The target is a Bacillaceae protein annotated as a transmembrane secretion effector. Its binding site is made largely of beta strands, with a patch of aromatic side chains flanked by charged residues.

Target sequence: MTQALDVFIEYKIHEKYVKPYEESMKKIKERVQEVGASDFEWYEAADQPNLYVEMFKVKDYAAYEKIKSLRQDESESLTKDFAAYVAGGSSKVHCWAFKRKMI

The starting design is an 80-residue minibinder that meets this site mainly through its first two helices.

Starting sequence: SLSPAVKQAVREAFEPFMAEYLAGNPDFDASDEDVRELRGSGDRFAGFLWKLLAVDMGVDVSREDLLAYFRRLIRRWLAQ

Here is the predicted structure of the unmutated complex.
Amino acid sequence: MTQALDVFIEYKIHEKYVKPYEESMKKIKERVQEVGASDFEWYEAADQPNLYVEMFKVKDYAAYEKIKSLRQDESESLTKDFAAYVAGGSSKVHCWAFKRKMI
Amino acid sequence: SLSPAVKQAVREAFEPFMAEYLAGNPDFDASDEDVRELRGSGDRFAGFLWKLLAVDMGVDVSREDLLAYFRRLIRRWLAQ
């Protein structure tokens, strides 16, 4: 039985590209939802400028791996300029996914 | 103070956190800037863990205590 995963994505945006990055977020959200994301949330860090976090759920690990590849390796498929917006390039887009455990 | 179960969950999350961080930062050399960025990422990730445990799952866990514990795991890792 597959289990939904909680996904956390973090990256910093070059100061000069913050505006076009934020304008692209509607498209970014649509693309990750097409692959299987739900409950999408978008945040800007309160304590560090130009740092953004996305949180969402995916149905299984295969959906997560597709999203991770889209964010880190195939970012032109996400939007044509996403990798150029990210400080240090798309390899600096950090992605984690976790199964919930009972406590 | 964190329960043993919460500490274990945080330690289990620490391993993949470091693995992904280092994969995205292959030139990490523990310079002052590298350490500051790692600690910042760790704080945000620990906040994510707190949200999952406390908000989503209803576990009674202090945000401040969880962040402090995660910072301690990073400091221990850096000292190796």

Every effect on binding described here comes from computation rather than experiment, as does every structure. Each candidate adds mutations to the template, the best design so far. Residues belong to the binder unless marked as the target's.

## Candidate 1: Along helix 2

Problem: S41 hydrogen-bonds to target E10, R44 forms a salt bridge with that same glutamate, and F48 rests against target D6, V7, F8, M55 and F98. What does S41→D + R44→Q + F48→V do to the strength of the complex?

Solution: It is predicted to weaken it, and no reliable binding pose emerges. Placing an acid beside target E10, removing a positive charge and shrinking the ring could each contribute.

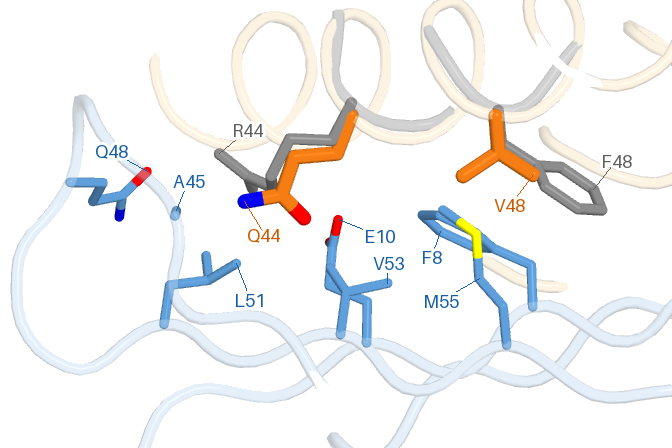
R44→Q + F48→V overlaid on the template's pose near target F8, E10 and M55, with old side chains gray, new ones orange and target residues blue. Only one of the repeated predictions is pictured each time, with dashes for its possible hydrogen bonds; the description keeps to bonds found in a majority of the models.

## Candidate 2: Methionine at 48

Problem: F48→M puts a flexible chain where the ring meets target F8, M55 and their neighbors. Is it harmful or helpful?

Solution: Harmful in the model, which cannot place the binder with confidence. Methionine is also hydrophobic, so the ring's shape probably matters.

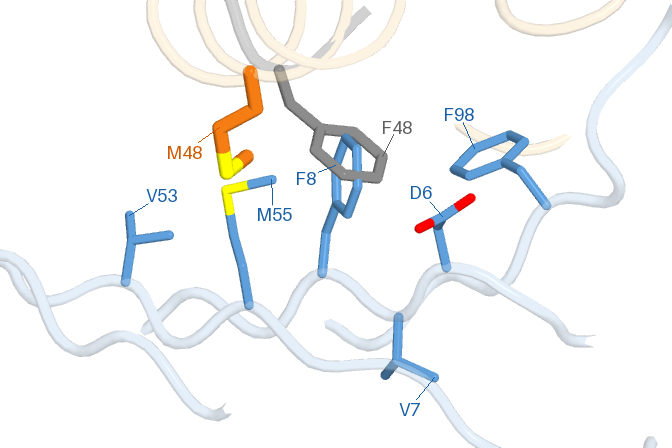
F48→M among target D6, V7, F8, M55 and F98.

## Candidate 3: Two charges removed

Problem: On helix 1, E20 pairs with target K68 and hydrogen-bonds to target Q72 and C95. On helix 2, R44 pairs with target E10, while L53 grazes target I103. Does E20→L + R44→V + L53→Q outperform the template?

Solution: No, it is predicted to underperform, with its docking unresolved. Neither leucine nor valine can keep a salt bridge, which is a plausible cause.

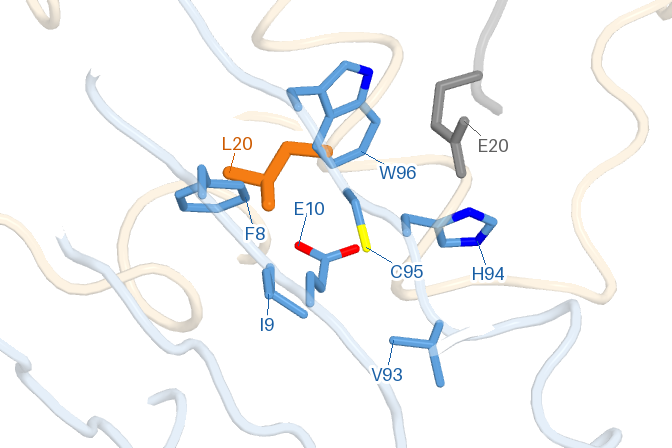
E20→L overlaid on the template's pose, with target H94, C95 and W96.

## Candidate 4: Positions 17, 20 and 51

Problem: F17 and E20 lie against target W96, and K51 on helix 2 forms a salt bridge with target E41. Is binding preserved, improved or reduced following F17→M + E20→Y + K51→R?

Solution: Predicted binding is reduced, and the geometry is too uncertain to read. Arginine keeps the charge at 51, so suspicion leans toward the helix 1 mutations, though neither is isolated.

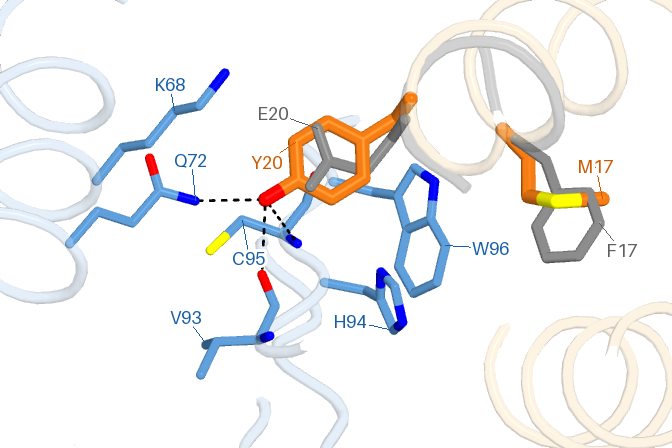
F17→M + E20→Y beside target K68, Q72, H94 and W96.

## Candidate 5: Glycine, tryptophan and lysine

Problem: A13 on helix 1 touches target F98, E20 pairs with target K68, and L52 on helix 2 leans on target D6. How does A13→G + E20→W + L52→K affect the complex?

Solution: The modelled complex weakens and has no dependable arrangement. Glycine may loosen the helix, and tryptophan cannot supply the glutamate's charge.

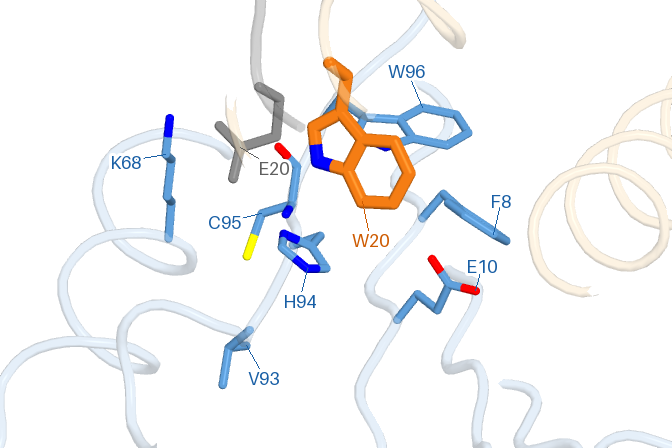
E20→W with target K68, H94, C95 and W96.

## Candidate 6: Different rings on helix 2

Problem: V6 on helix 1 brushes target I103, R44 contacts target E10, Q48 and L51, and F48 covers target F8 and M55. Does V6→M + R44→W + F48→H help or harm?

Solution: It harms predicted binding, leaving no trustworthy contacts to inspect. The missing charge at 44 or the smaller, more polar ring at 48 may be responsible.

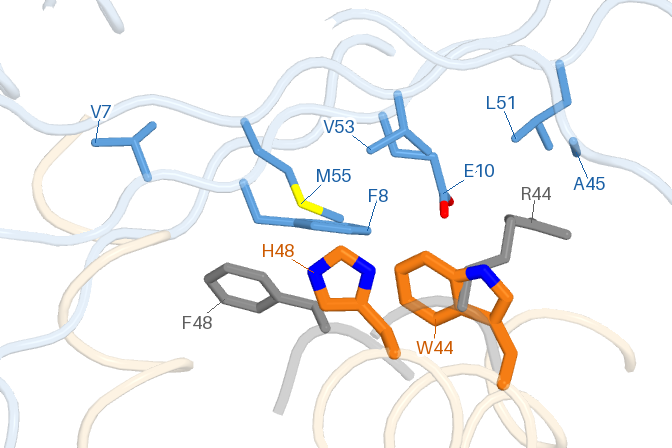
R44→W + F48→H overlaid on the template's pose near target F8, E10, L51 and M55.

## Candidate 7: Positions 13, 21 and 48

Problem: A13 and F48 both touch target F98, while Y21 on helix 1 just reaches target H94 and W96. Does A13→Q + Y21→D + F48→I beat the template?

Solution: No, it is expected to bind less well, and its placement is uncertain. Giving up two aromatic rings may leave too little surface against the target.

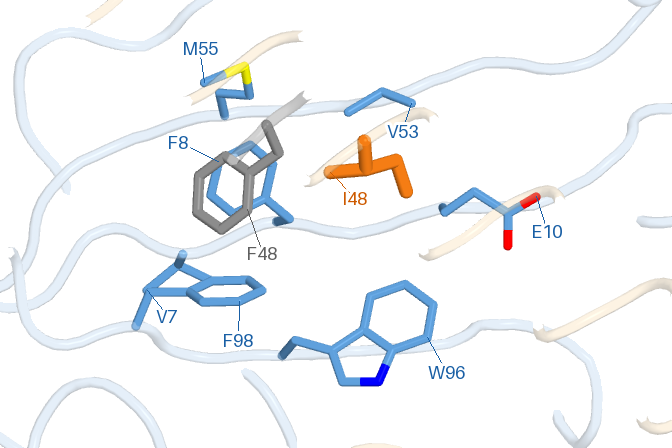
F48→I with target V7, F8, M55 and F98.

## Candidate 8: Isoleucine at 45

Problem: F45, on helix 2, sits against the aromatic cluster of target F8, W96 and F98. Does F45→I preserve, improve or reduce binding?

Solution: Predicted binding improves greatly, and this candidate becomes the template. I45 keeps the same partners and L49 now reaches target F98, although P16 leaves target F98 and E20 leaves target H94. The smaller side chain may let helix 2 settle more comfortably onto the rings.

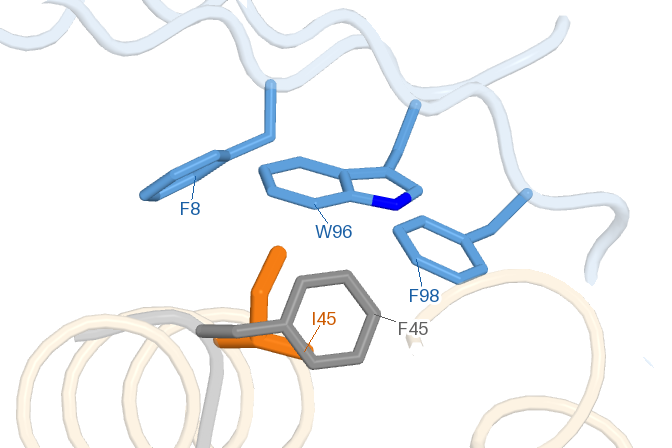
F45→I against target F8, W96 and F98.

## Candidate 9: Rearranging charge

Problem: On helix 2, E37 and D56 form salt bridges with target K12 and R100 respectively, and F48 lies over target F8 and M55. What does E37→S + F48→R + D56→T do to the complex?

Solution: It weakens it sharply in the prediction, with no convincing pose. Two acids are gone, and burying arginine in a largely nonpolar patch is probably costly.

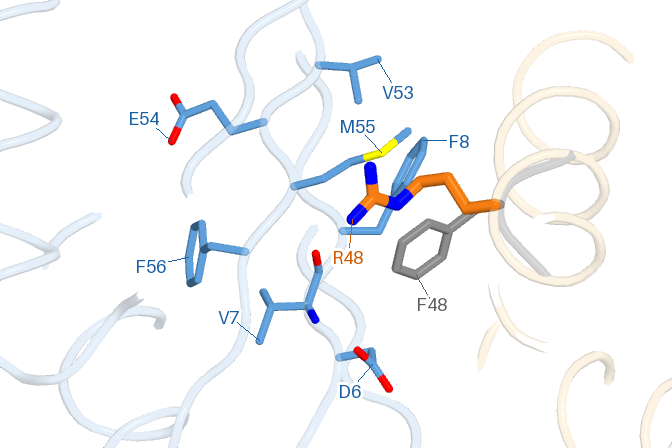
F48→R overlaid on the template's pose near target D6, V7, F8 and M55.

## Candidate 10: Larger side chains at 45 and 48

Problem: I45 and F48 share target F8 and F98, while A30, in a loop, has no stable partner. Is A30→D + I45→F + F48→W harmful or helpful?

Solution: Harmful, by the calculation. W48 keeps the old ring's partners and D30 stays free, but F45 misses target F8. Helix 1 regains some contacts, while F17 loses its backbone hydrogen bond to target W96. Undoing F45→I likely contributes, so tryptophan's own effect remains unclear.

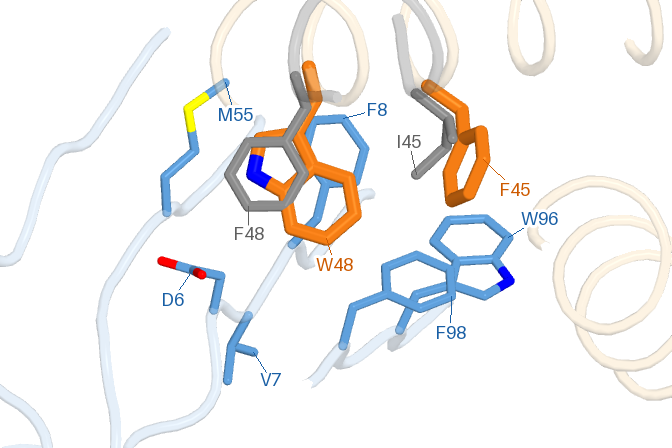
I45→F + F48→W with target F8, M55, W96 and F98.

## Candidate 11: Three polar replacements

Problem: P16 on helix 1 skims target W96, A30 makes no lasting contact, and M57 on helix 2 rests on target R100. Does P16→E + A30→N + M57→Q outperform the template?

Solution: Yes, by a large predicted margin, and it becomes the template. E16 lies against target F98, Q57 stays on target R100, and N30 remains unengaged. D56 loses its salt bridge to target R100, so contacts alone hardly explain the gain. Removing proline may steady helix 1, but no mutation can be credited separately.

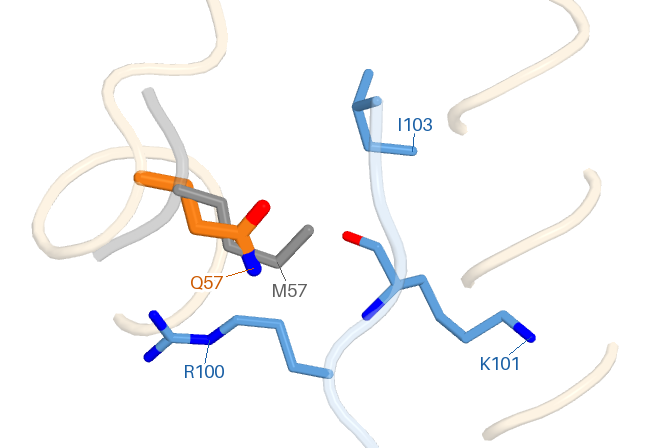
M57→Q beside target R100, K101 and I103.

## Candidate 12: Positions 20, 37 and 45

Problem: E20 and E37 pair with target K68 and K12, and I45 contacts the target's aromatic cluster. Is binding preserved, improved or reduced after E20→S + E37→L + I45→Q?

Solution: Computed binding is greatly reduced, and the binder has no clear placement. Both salt bridges become impossible, and a polar amide probably suits the rings poorly.

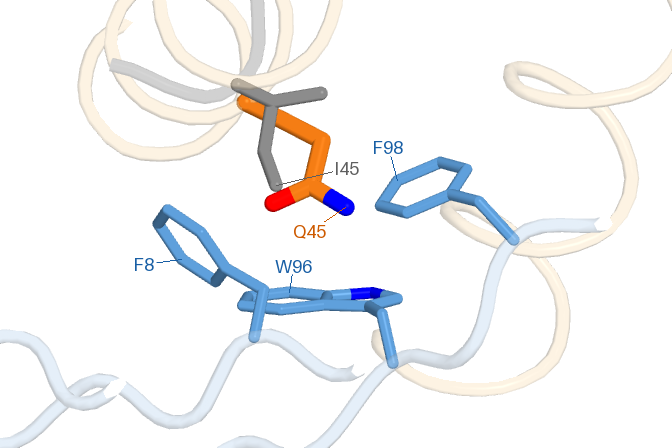
I45→Q facing target F8, W96 and F98.

## Candidate 13: Leucine at 48

Problem: F48 still spans target D6, V7, F8, M55 and F98. What does F48→L do to the strength of the complex?

Solution: Predicted strength falls steeply, and no pose is reliable. Like methionine, leucine seems unable to stand in for a broad, flat ring.

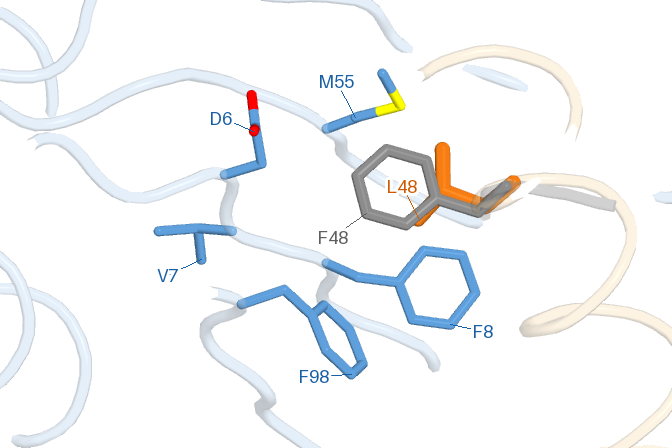
F48→L amid target D6, V7, F8, M55 and F98.

## Candidate 14: Positions 20, 24 and 48

Problem: E20 pairs with target K68, G24 on helix 1 lightly touches target S91, K92 and H94, and F48 covers the patch around target F8. Does E20→D + G24→Y + F48→M help or harm?

Solution: It does substantial harm in the model. D20 keeps the salt bridge, and Y24 reaches target K68, Q72 and H94. However, M48 trades target D6, V7 and F98 for target Y43 and V53, while E16 and Y21 lose target F98 and W96. The new contacts apparently cannot offset a looser hold on the aromatic cluster.

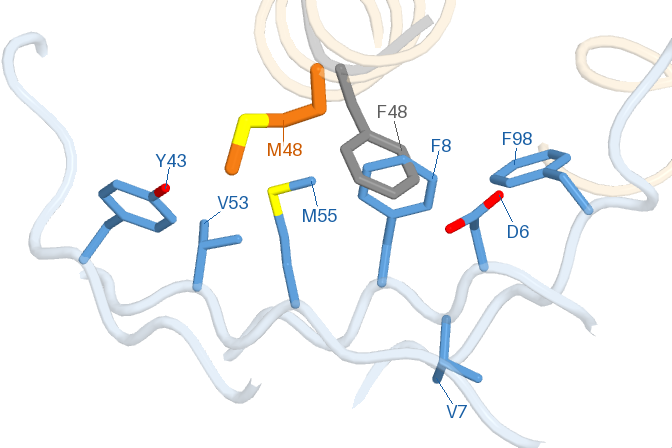
F48→M with target F8, Y43, V53, M55 and F98.

## Candidate 15: Lysine at 44

Problem: R44 forms salt bridges with target E10 and D47 and lies along target L51. Does R44→K bind better than the template?

Solution: No, it is predicted to bind far worse. K44 keeps target D47 and hydrogen-bonds to target Q48, but loses target E10 and L51. Charge alone seems insufficient, since arginine's wide guanidinium group can span both acids.

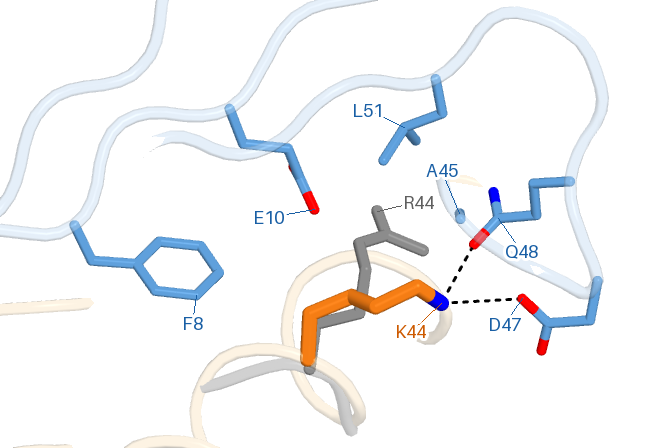
R44→K near target E10, D47, Q48 and L51.

## Candidate 16: Two arginines and a proline

Problem: E16 touches target F98, E20 contacts target K68 and W96, and K51 now only grazes target E41. Does E16→R + E20→P + K51→R preserve, improve or reduce binding?

Solution: It greatly reduces modelled binding. R51 gains a salt bridge to target E41, but P20 loses the one to target K68, and R16 sits near the like-charged target K99. Y21 and N25 also lose contacts, perhaps because proline distorts helix 1.

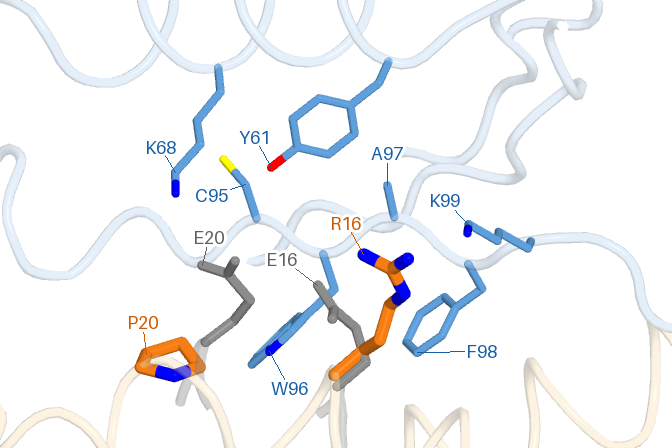
E16→R + E20→P with target K68, W96, F98 and K99.

## Candidate 17: Phenylalanine at 44

Problem: R44→F puts a ring where arginine meets target E10, D47 and L51. What happens to the strength of the complex?

Solution: It is expected to drop sharply, and the binding mode is unresolved. As with lysine, the likely shortcoming is a failure to engage both acids.

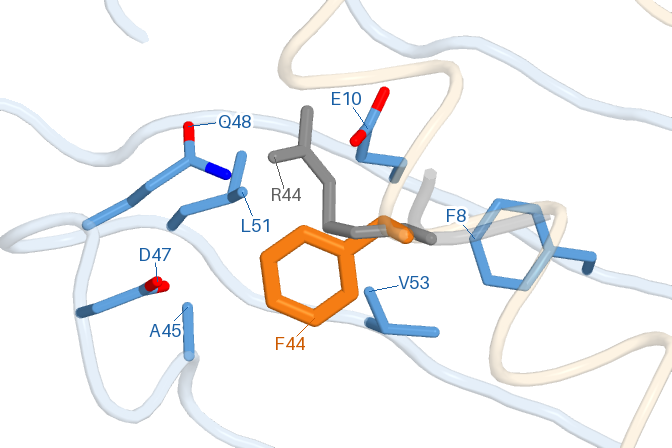
R44→F beside target E10, D47, Q48 and L51.

## Candidate 18: Positions 41, 52 and 59

Problem: S41 hydrogen-bonds to target E10, L52 touches target D6, and loop residue V59 meets target I103. Is S41→R + L52→N + V59→L harmful or helpful?

Solution: Harmful in the prediction, despite attractive local contacts. R41 pairs with target E10 and touches target H94 and W96, N52 hydrogen-bonds to target D6, and L59 keeps target I103. The cost may lie elsewhere: N25 and Q57 lose target K92 and R100, and K51 approaches the positive target K57.

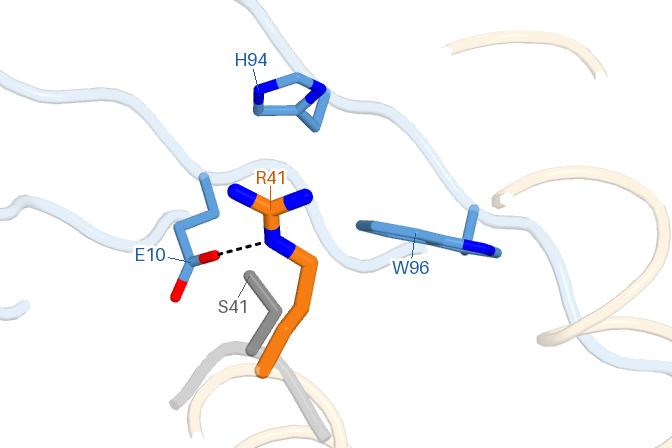
S41→R with target E10, H94 and W96.

## What the target asks of a binder

The best design overall is candidate 11, which carries P16→E + A30→N + F45→I + M57→Q. It has a confidently modelled interface and is predicted to bind far better than the start.

Final sequence: SLSPAVKQAVREAFEEFMAEYLAGNPDFDNSDEDVRELRGSGDRIAGFLWKLLAVDQGVDVSREDLLAYFRRLIRRWLAQ

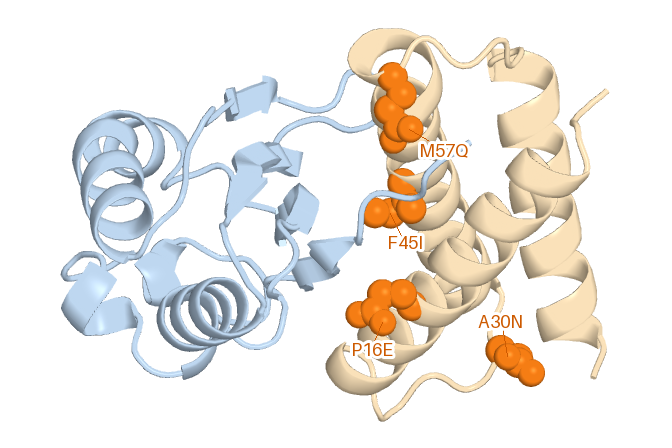
The whole final complex, with the target pale blue, the binder pale orange and side chains that differ from the start as orange spheres.

The predictions favor a carefully sized hydrophobic center over target F8, M55, W96 and F98. Position 45 does far better with isoleucine than phenylalanine, whereas position 48 prefers phenylalanine to leucine or methionine. Beside them, position 44 favors arginine, which reaches both target E10 and D47. Single mutations support each of these preferences.

The evidence elsewhere comes from combined mutations and is less direct. It favors keeping glutamates at 20 and 37 opposite target K68 and K12, holding helix 1 against target W96 and F98, and adopting E16, N30 and Q57 together. The predictions argue against polar or charged side chains at 45 and 48, proline at 16 or 20, and new contacts at the rim that come at the expense of the hold on the aromatic center.